# Side-chain choices for a minibinder against S-adenosylhomocysteine hydrolase

How can a helical binder cover exposed hydrocarbon while satisfying the polar groups right beside it? This site on S-adenosylhomocysteine hydrolase from Pseudomonadota poses that problem, with strands and loops that mix nonpolar side chains, positive charges and open backbone.

The target, possibly a single domain of the protein: MNTLNRIKRSVANRSDDVLLRSEFDQFGSAAQVGRALRELLMDGTLVRLGLGVYAKAKPSVLTGKPIPVRPLEVLAPEALNKLGVAVMASRLTQEYNAGRSTQVPAGIVFNVGRRRIARKLGFNGKAIQYEHA

The starting 86-residue minibinder: DIGEILDFFQKQKDSPTAQKLLRLFLALVSLAEQQPEPVPLKEIKRREKRINKLMKKAAKDGKMQKMLKKMKKLVKKAFKRLKARN

Predicted starting complex, target first:
């Protein structure tokens, strides 16, 4: 079974919605894995959230083009956890949920504690922001 | 195509109207594509009024007209989708 078909089967059988390129290292050479992931991007199986970070995709009801199966707000914590970053709600979100602020949080902000992460994650002009403790 | 619209409006850094319109447009797209729950009709109408006002204001700059036509088609489709959930 070739690298593409092995990765495609793995993607289909997994329940996680975010997939790192590094999770496929044992399926073939770096070049083989890279070409396979590009094929999956082209056929709409996956979309790219950032360097080496992919999400399962579905067709957009507006354009027919591939979009993530879940909102970026849901996928980003999954992605960050896989990258080894513990994620908490932002200070603004915590204050809103606790009833100390009526200001609805704008944008997608995650508290990453003391971690120094600069990984750009986003889709269609929407990107996550990082808040540090 | 959302990508073409995005590429154009991101380059309009000196236009607060264009940047605000882009933010509202992307939020609307996300709501239509990713949120299954019904949105209150009152909120749908409020969003529709605001984005239409900004599109009209942006249309005064003739160089935006082509992309605004494309955006308007998707905006109409998105609001039709949101209203259908109710």

Every structure and effect described here comes from a computer prediction, not a measurement.

Initially, the binder's second and fourth helices flank target Leu62, while its first helix lies along target Thr63, Asn124 and Gly125. Each variant makes one binder mutation in the working design, the best sequence so far, and is compared with it.

## Isoleucine in place of Arg81

With isoleucine in place of Arg81, predicted affinity is higher. Both residues rest against target Val61 from helix 4, but an uncharged, branched side chain probably suits that nonpolar neighbour better. The mutation is kept, although binder Leu26 loses contact with target Gly125 and binder Ser30 loses its hydrogen bond to target Lys126.

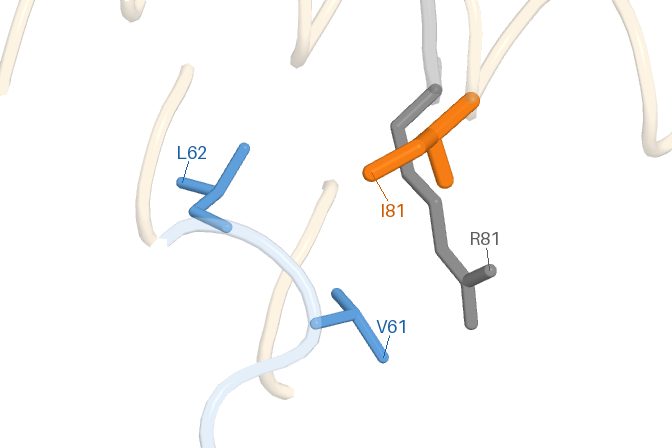
Isoleucine (orange) in place of Arg81 (gray), with target Val61 and Leu62 in blue. Only one of the repeated predictions is pictured each time, with dashes for its possible hydrogen bonds; the text follows the consensus of the predictions, so the two can differ.

## Threonine in place of Ile2

Threonine in place of Ile2 is predicted to be harmful. This helix 1 position trades packing against target Thr63 for a hydrogen bond to target Asn124. A hydroxyl must give up water to make such a bond, so the gain may not repay the loss of hydrocarbon. Ile2 stays.

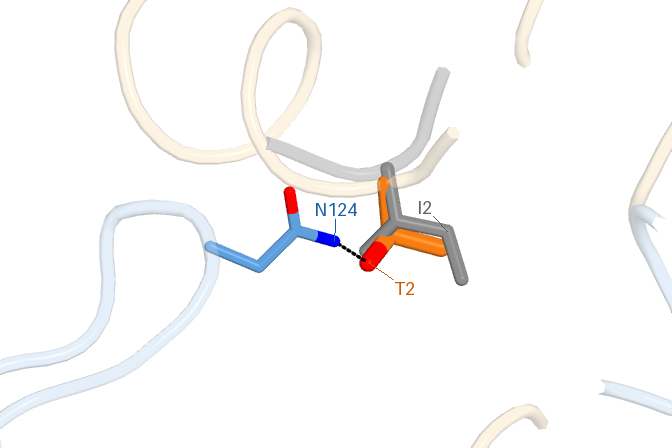
Threonine in place of Ile2 near target Asn124, with the old binder laid onto the new pose.

## Glutamine in place of Leu26

Glutamine in place of Leu26 makes the design more likely to bind, by the model. The leucine, on helix 2, now has no stable target contact, and glutamine only grazes target Lys126. An amide may be more comfortable beside that charge, though so faint a contact explains little. Gln26 joins the working design.

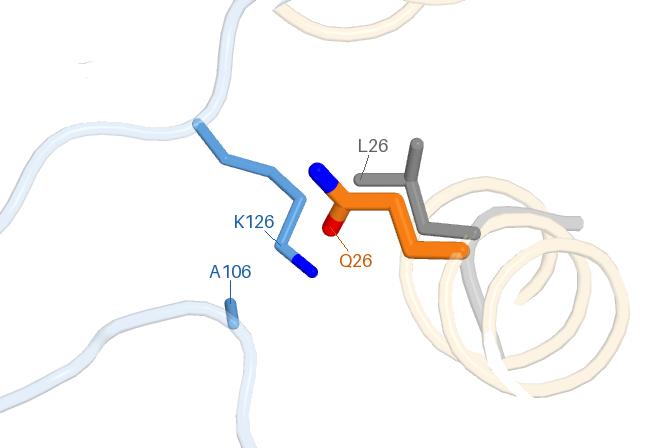
Glutamine in place of Leu26, with target Ala106 and Lys126.

## Threonine in place of Leu6

Threonine in place of Leu6 is predicted to be helpful. Leucine skims target Asn124 from helix 1, whereas threonine settles against target Gly125. Glycine leaves its backbone exposed, and a shorter side chain may fit more closely there. Thr6 is carried forward.

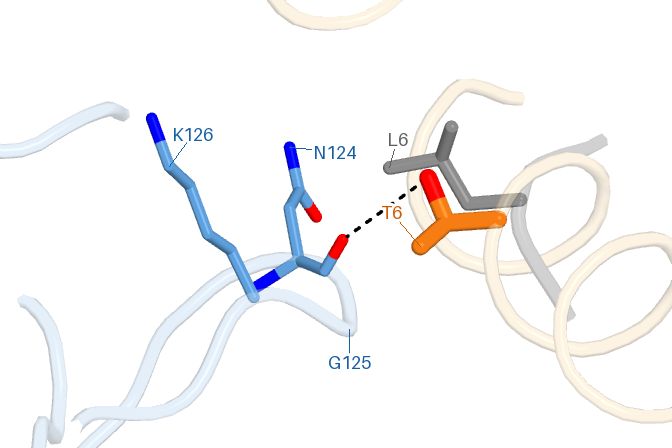
Threonine in place of Leu6, beside target Asn124, Gly125 and Lys126.

## Arginine in place of Lys77

Arginine in place of Lys77 leaves predicted affinity about the same. From helix 4, either residue lies against target Leu62 and hydrogen-bonds to its backbone. Both offer a long stem ending in a positive donor, which may make them interchangeable. Lys77 remains.

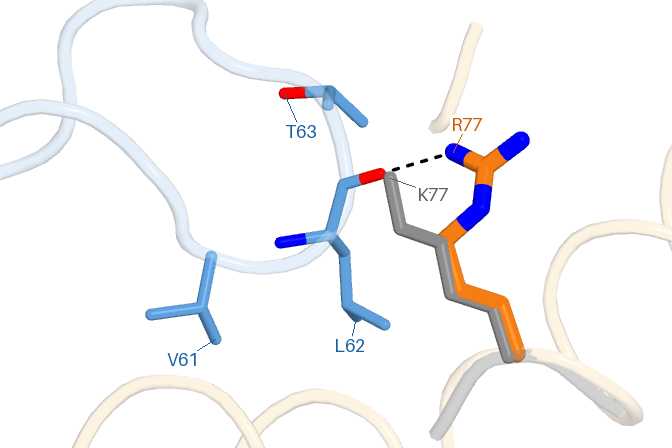
Arginine in place of Lys77, with target Val61, Leu62 and Thr63.

## Isoleucine in place of Glu33

Isoleucine in place of Glu33 gives far lower predicted affinity. The glutamate, on helix 2, makes a hydrogen bond to target Ser60 and a backbone hydrogen bond with target Lys58, while touching target Leu62 and Ile67. Isoleucine's side chain cannot hydrogen-bond, a plausible cause, but the model cannot place this variant reliably, so its contacts are unknown.

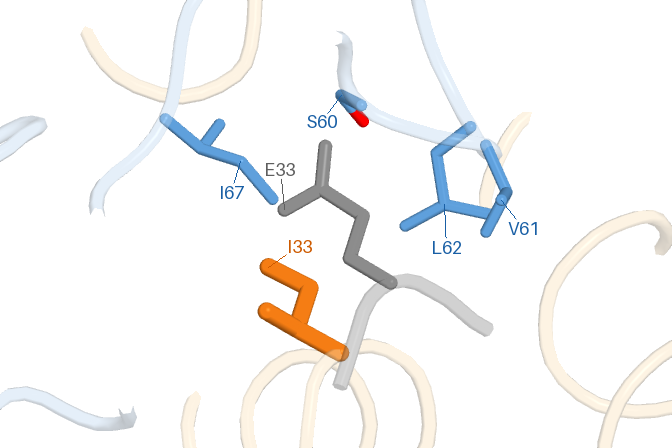
Isoleucine in place of Glu33, with target Ser60, Val61, Leu62 and Ile67.

## Phenylalanine in place of Glu33

With phenylalanine in place of Glu33, the design is much less likely to bind, by the model. Again, no trustworthy arrangement of the complex emerges. Since both a branched and an aromatic hydrocarbon fare badly, glutamate's polar bonding seems important despite the nonpolar neighbours. The working design keeps Glu33.

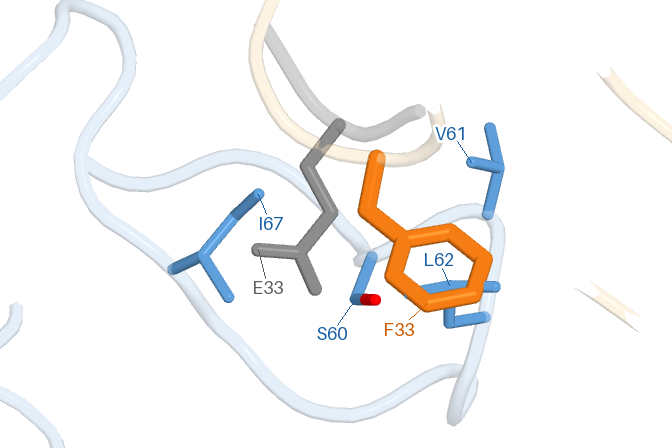
Phenylalanine in place of Glu33, laid onto the earlier design's pose beside target Ser60, Val61, Leu62 and Ile67.

## Tyrosine in place of Gln34

For tyrosine in place of Gln34, predicted affinity is higher. Glutamine, on helix 2, hydrogen-bonds to target Lys58 and the backbone of target Pro68, and touches target Arg70 and Pro71. Tyrosine gives up the Lys58 bond but keeps the one to Pro68, and spreads across Lys58 and the whole target stretch from Ile67 to Pro71.

Its broad ring and polar tip probably let it cover the surface while still satisfying the backbone. Elsewhere, binder Gln26 now rests against target Lys126. Tyr34 enters the working design.

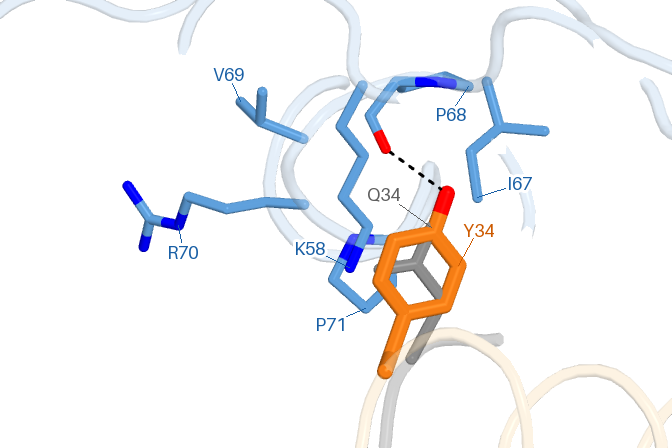
Tyrosine in place of Gln34, with target Lys58 and Ile67 through Pro71.

## Valine in place of Ile2

Valine in place of Ile2 is predicted to be harmless, though no improvement. Isoleucine now touches target Thr63 and Asn124; valine reaches only Asn124, and binder Gln26 loses its contact with target Lys126. Valine and threonine are similar in shape and both forgo Thr63, so threonine's polarity is the likelier cause of its penalty. Ile2 is retained.

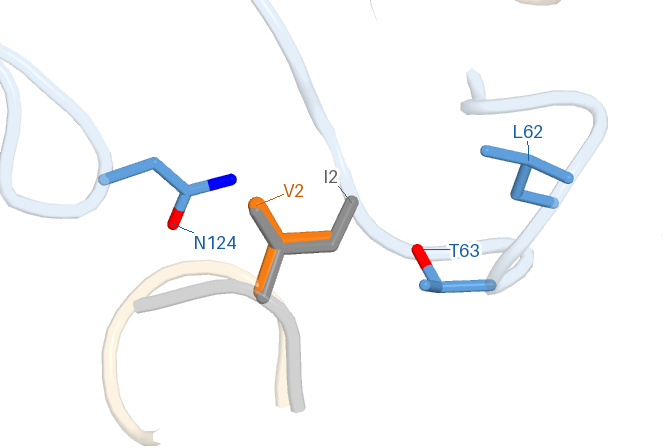
Valine in place of Ile2, near target Leu62, Thr63 and Asn124.

## Methionine in place of Arg23

Methionine in place of Arg23 is about as likely to bind, by the model. Arginine only brushes target Val104 and Ala106 from helix 2, and methionine finds no lasting partner. The interface apparently depends little on this position, and Arg23 stays.

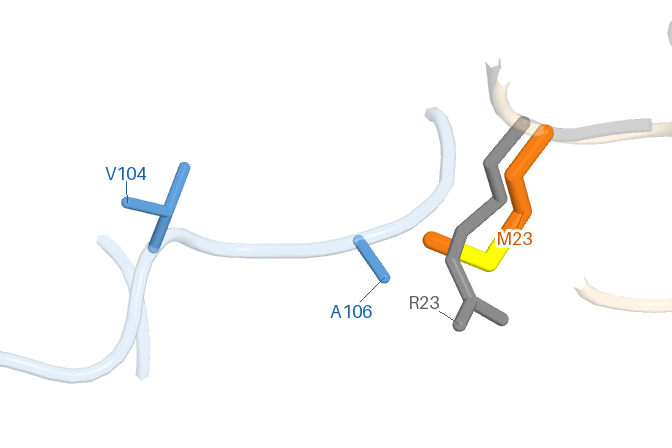
Methionine in place of Arg23, with target Val104 and Ala106.

## Isoleucine in place of Tyr34

Isoleucine in place of Tyr34 is predicted to be very harmful. Of tyrosine's wide footprint, only the contact with target Pro71 survives, and the hydrogen bond to target Pro68 disappears. Hydrophobic character alone seems insufficient here.

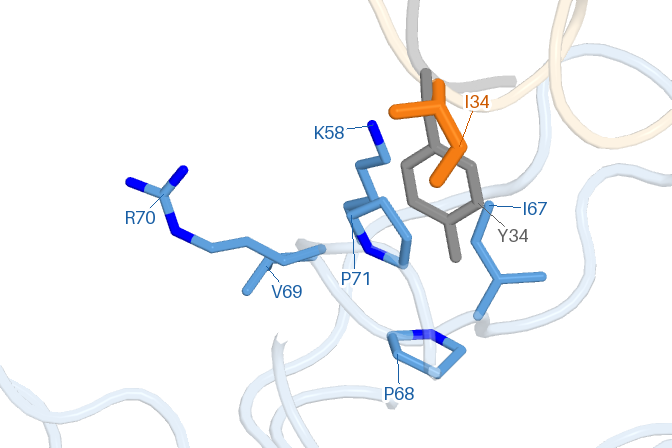
Isoleucine in place of Tyr34, beside target Lys58 and Ile67 through Pro71.

## Leucine in place of Tyr34

With leucine in place of Tyr34, predicted affinity is much lower. Leucine reaches target Arg70 and Pro71 but loses the other packing and the backbone bond. Binder Gln26 also parts from target Lys126. Binder Arg47 gains packing and a hydrogen bond with target Tyr96, which evidently do not compensate.

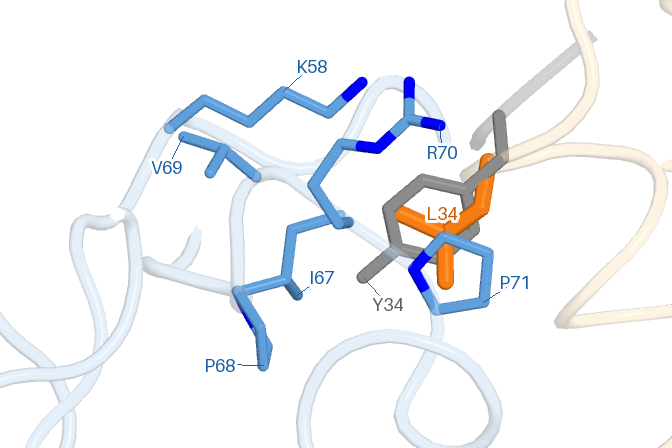
Leucine in place of Tyr34, with target Lys58 and Ile67 through Pro71.

## Valine in place of Tyr34

Valine in place of Tyr34 leaves the design far less likely to bind, by the model. Like isoleucine, it touches only target Pro71. All three aliphatic replacements lack both tyrosine's reach and its hydroxyl, so they cannot tell us which loss costs more.

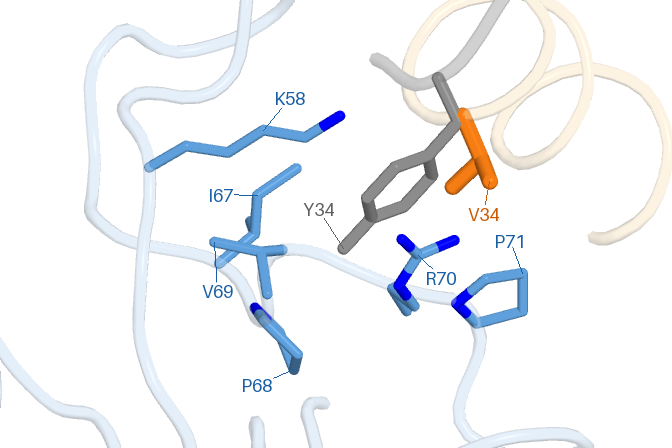
Valine in place of Tyr34, near target Lys58 and Ile67 through Pro71.

## Arginine in place of Tyr34

Arginine in place of Tyr34 lowers predicted affinity. It preserves the bond to the target's Pro68 backbone and the contact with Pro71, but covers less surface and brings a positive charge close to target Lys58.

Other contacts shift too. Binder Ala32 and Glu33 leave target Leu62 as binder Leu74 and Ile81 meet it, and Glu33 loses its backbone bond with Lys58 while gaining packing against target Ser60. The surviving Pro68 bond may explain why arginine costs less than the aliphatic residues.

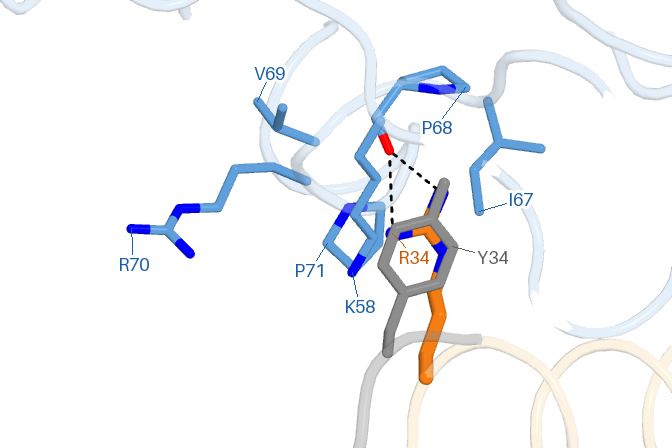
Arginine in place of Tyr34, with target Lys58 and Ile67 through Pro71.

## Aspartate in place of Tyr34

Aspartate in place of Tyr34 is predicted to be harmful. It forms a salt bridge with target Lys58 and touches target Pro71, but gives up the backbone bond and the remaining packing. Binder Gln26 again loses target Lys126. As with arginine, a polar interaction seems to soften the loss of the ring without making up for it. Tyr34 stays in the working design.

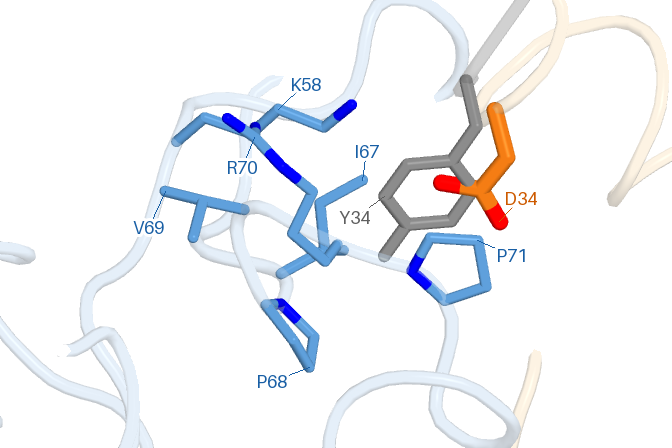
Aspartate in place of Tyr34, beside target Lys58 and Ile67 through Pro71.

## Asparagine in place of Gln10

With asparagine in place of Gln10, predicted affinity is essentially unchanged. Both amides hydrogen-bond from helix 1 to the backbone of target Gly125, so the shorter side chain appears to reach well enough. Gln10 is kept.

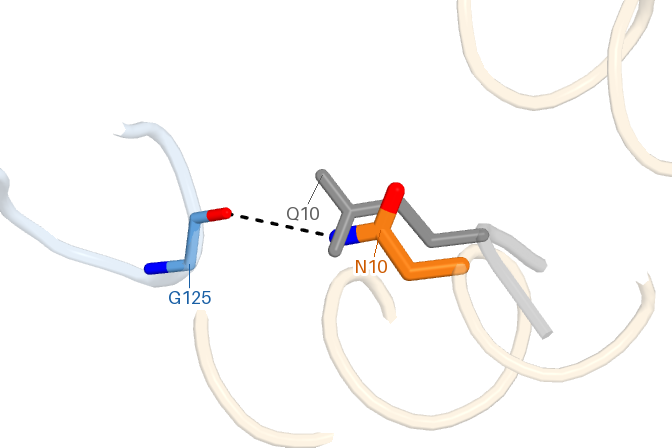
Asparagine in place of Gln10, with target Gly125.

## Tryptophan in place of Asp1

Tryptophan in place of Asp1 makes binding less likely, by the model. Aspartate, in the binder's opening loop, forms a salt bridge with target Lys65 in the starting design but only just reaches it now. Tryptophan makes no consistent contact. Losing a favorable charge or exposing a large ring could be responsible, though the contacts do not settle it. Asp1 remains.

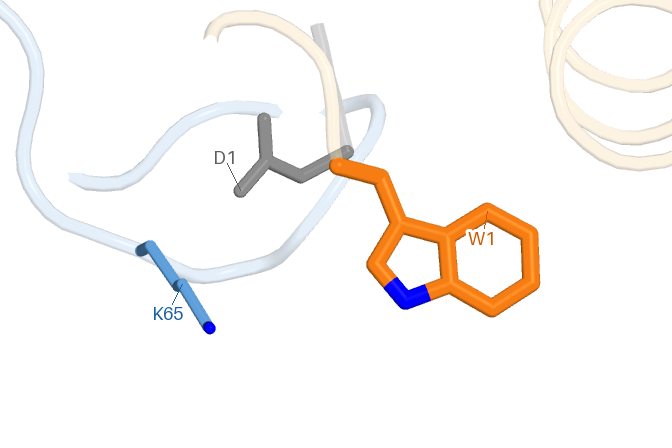
Tryptophan in place of Asp1, with target Lys65.

## Serine in place of Ala78

Serine in place of Ala78 is predicted to be neutral. Either small residue makes only glancing contact with target Leu62 from helix 4, so the added hydroxyl probably has little to disturb. The working design keeps Ala78.

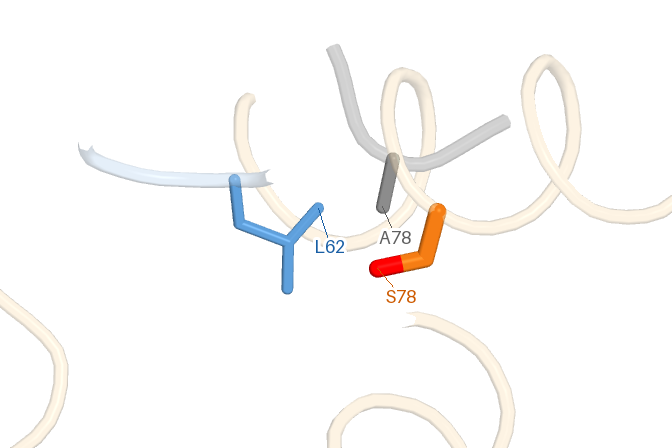
Serine in place of Ala78, near target Leu62.

## The final design and what this target wants

The best design overall carries isoleucine in place of Arg81, glutamine in place of Leu26, threonine in place of Leu6 and tyrosine in place of Gln34. Its predicted affinity is far higher than the starting design's, and the model is confident in its interface.

The final sequence: DIGEITDFFQKQKDSPTAQKLLRLFQALVSLAEYQPEPVPLKEIKRREKRINKLMKKAAKDGKMQKMLKKMKKLVKKAFKILKARN

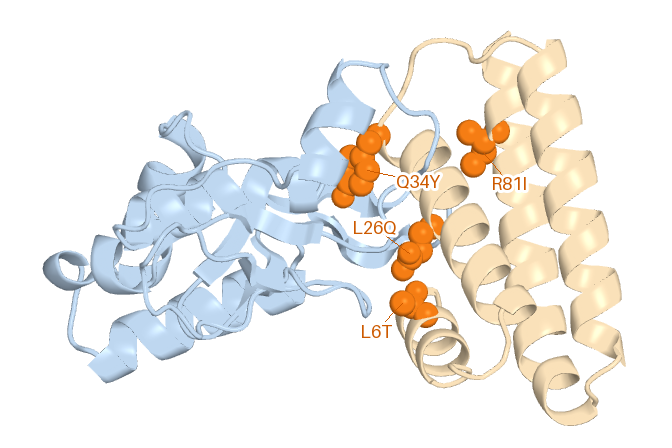
The final complex, with the target pale blue, the binder pale orange and the side chains that differ from the start as orange spheres.

The predictions favor an interface built on binder positions 33 and 34, where packing and hydrogen bonding go together. Glutamate suits position 33, bonding to target Ser60 and Lys58. Tyrosine suits position 34, covering target Ile67 through Pro71 while bonding to the Pro68 backbone.

Around that pair, the model prefers branched nonpolar residues at binder positions 2 and 81, threonine at 6 and glutamine at 26. It accepts either amide at 10, lysine or arginine at 77, and alanine or serine at 78. Binder Val29 and Ala32 help cover target Leu62, although no variant tests them.

The predictions argue most strongly against hydrophobic replacements at binder position 33 and aliphatic ones at 34. They also disfavor either charge at 34, a polar residue such as threonine at 2, and a bulky tryptophan at the binder's first position.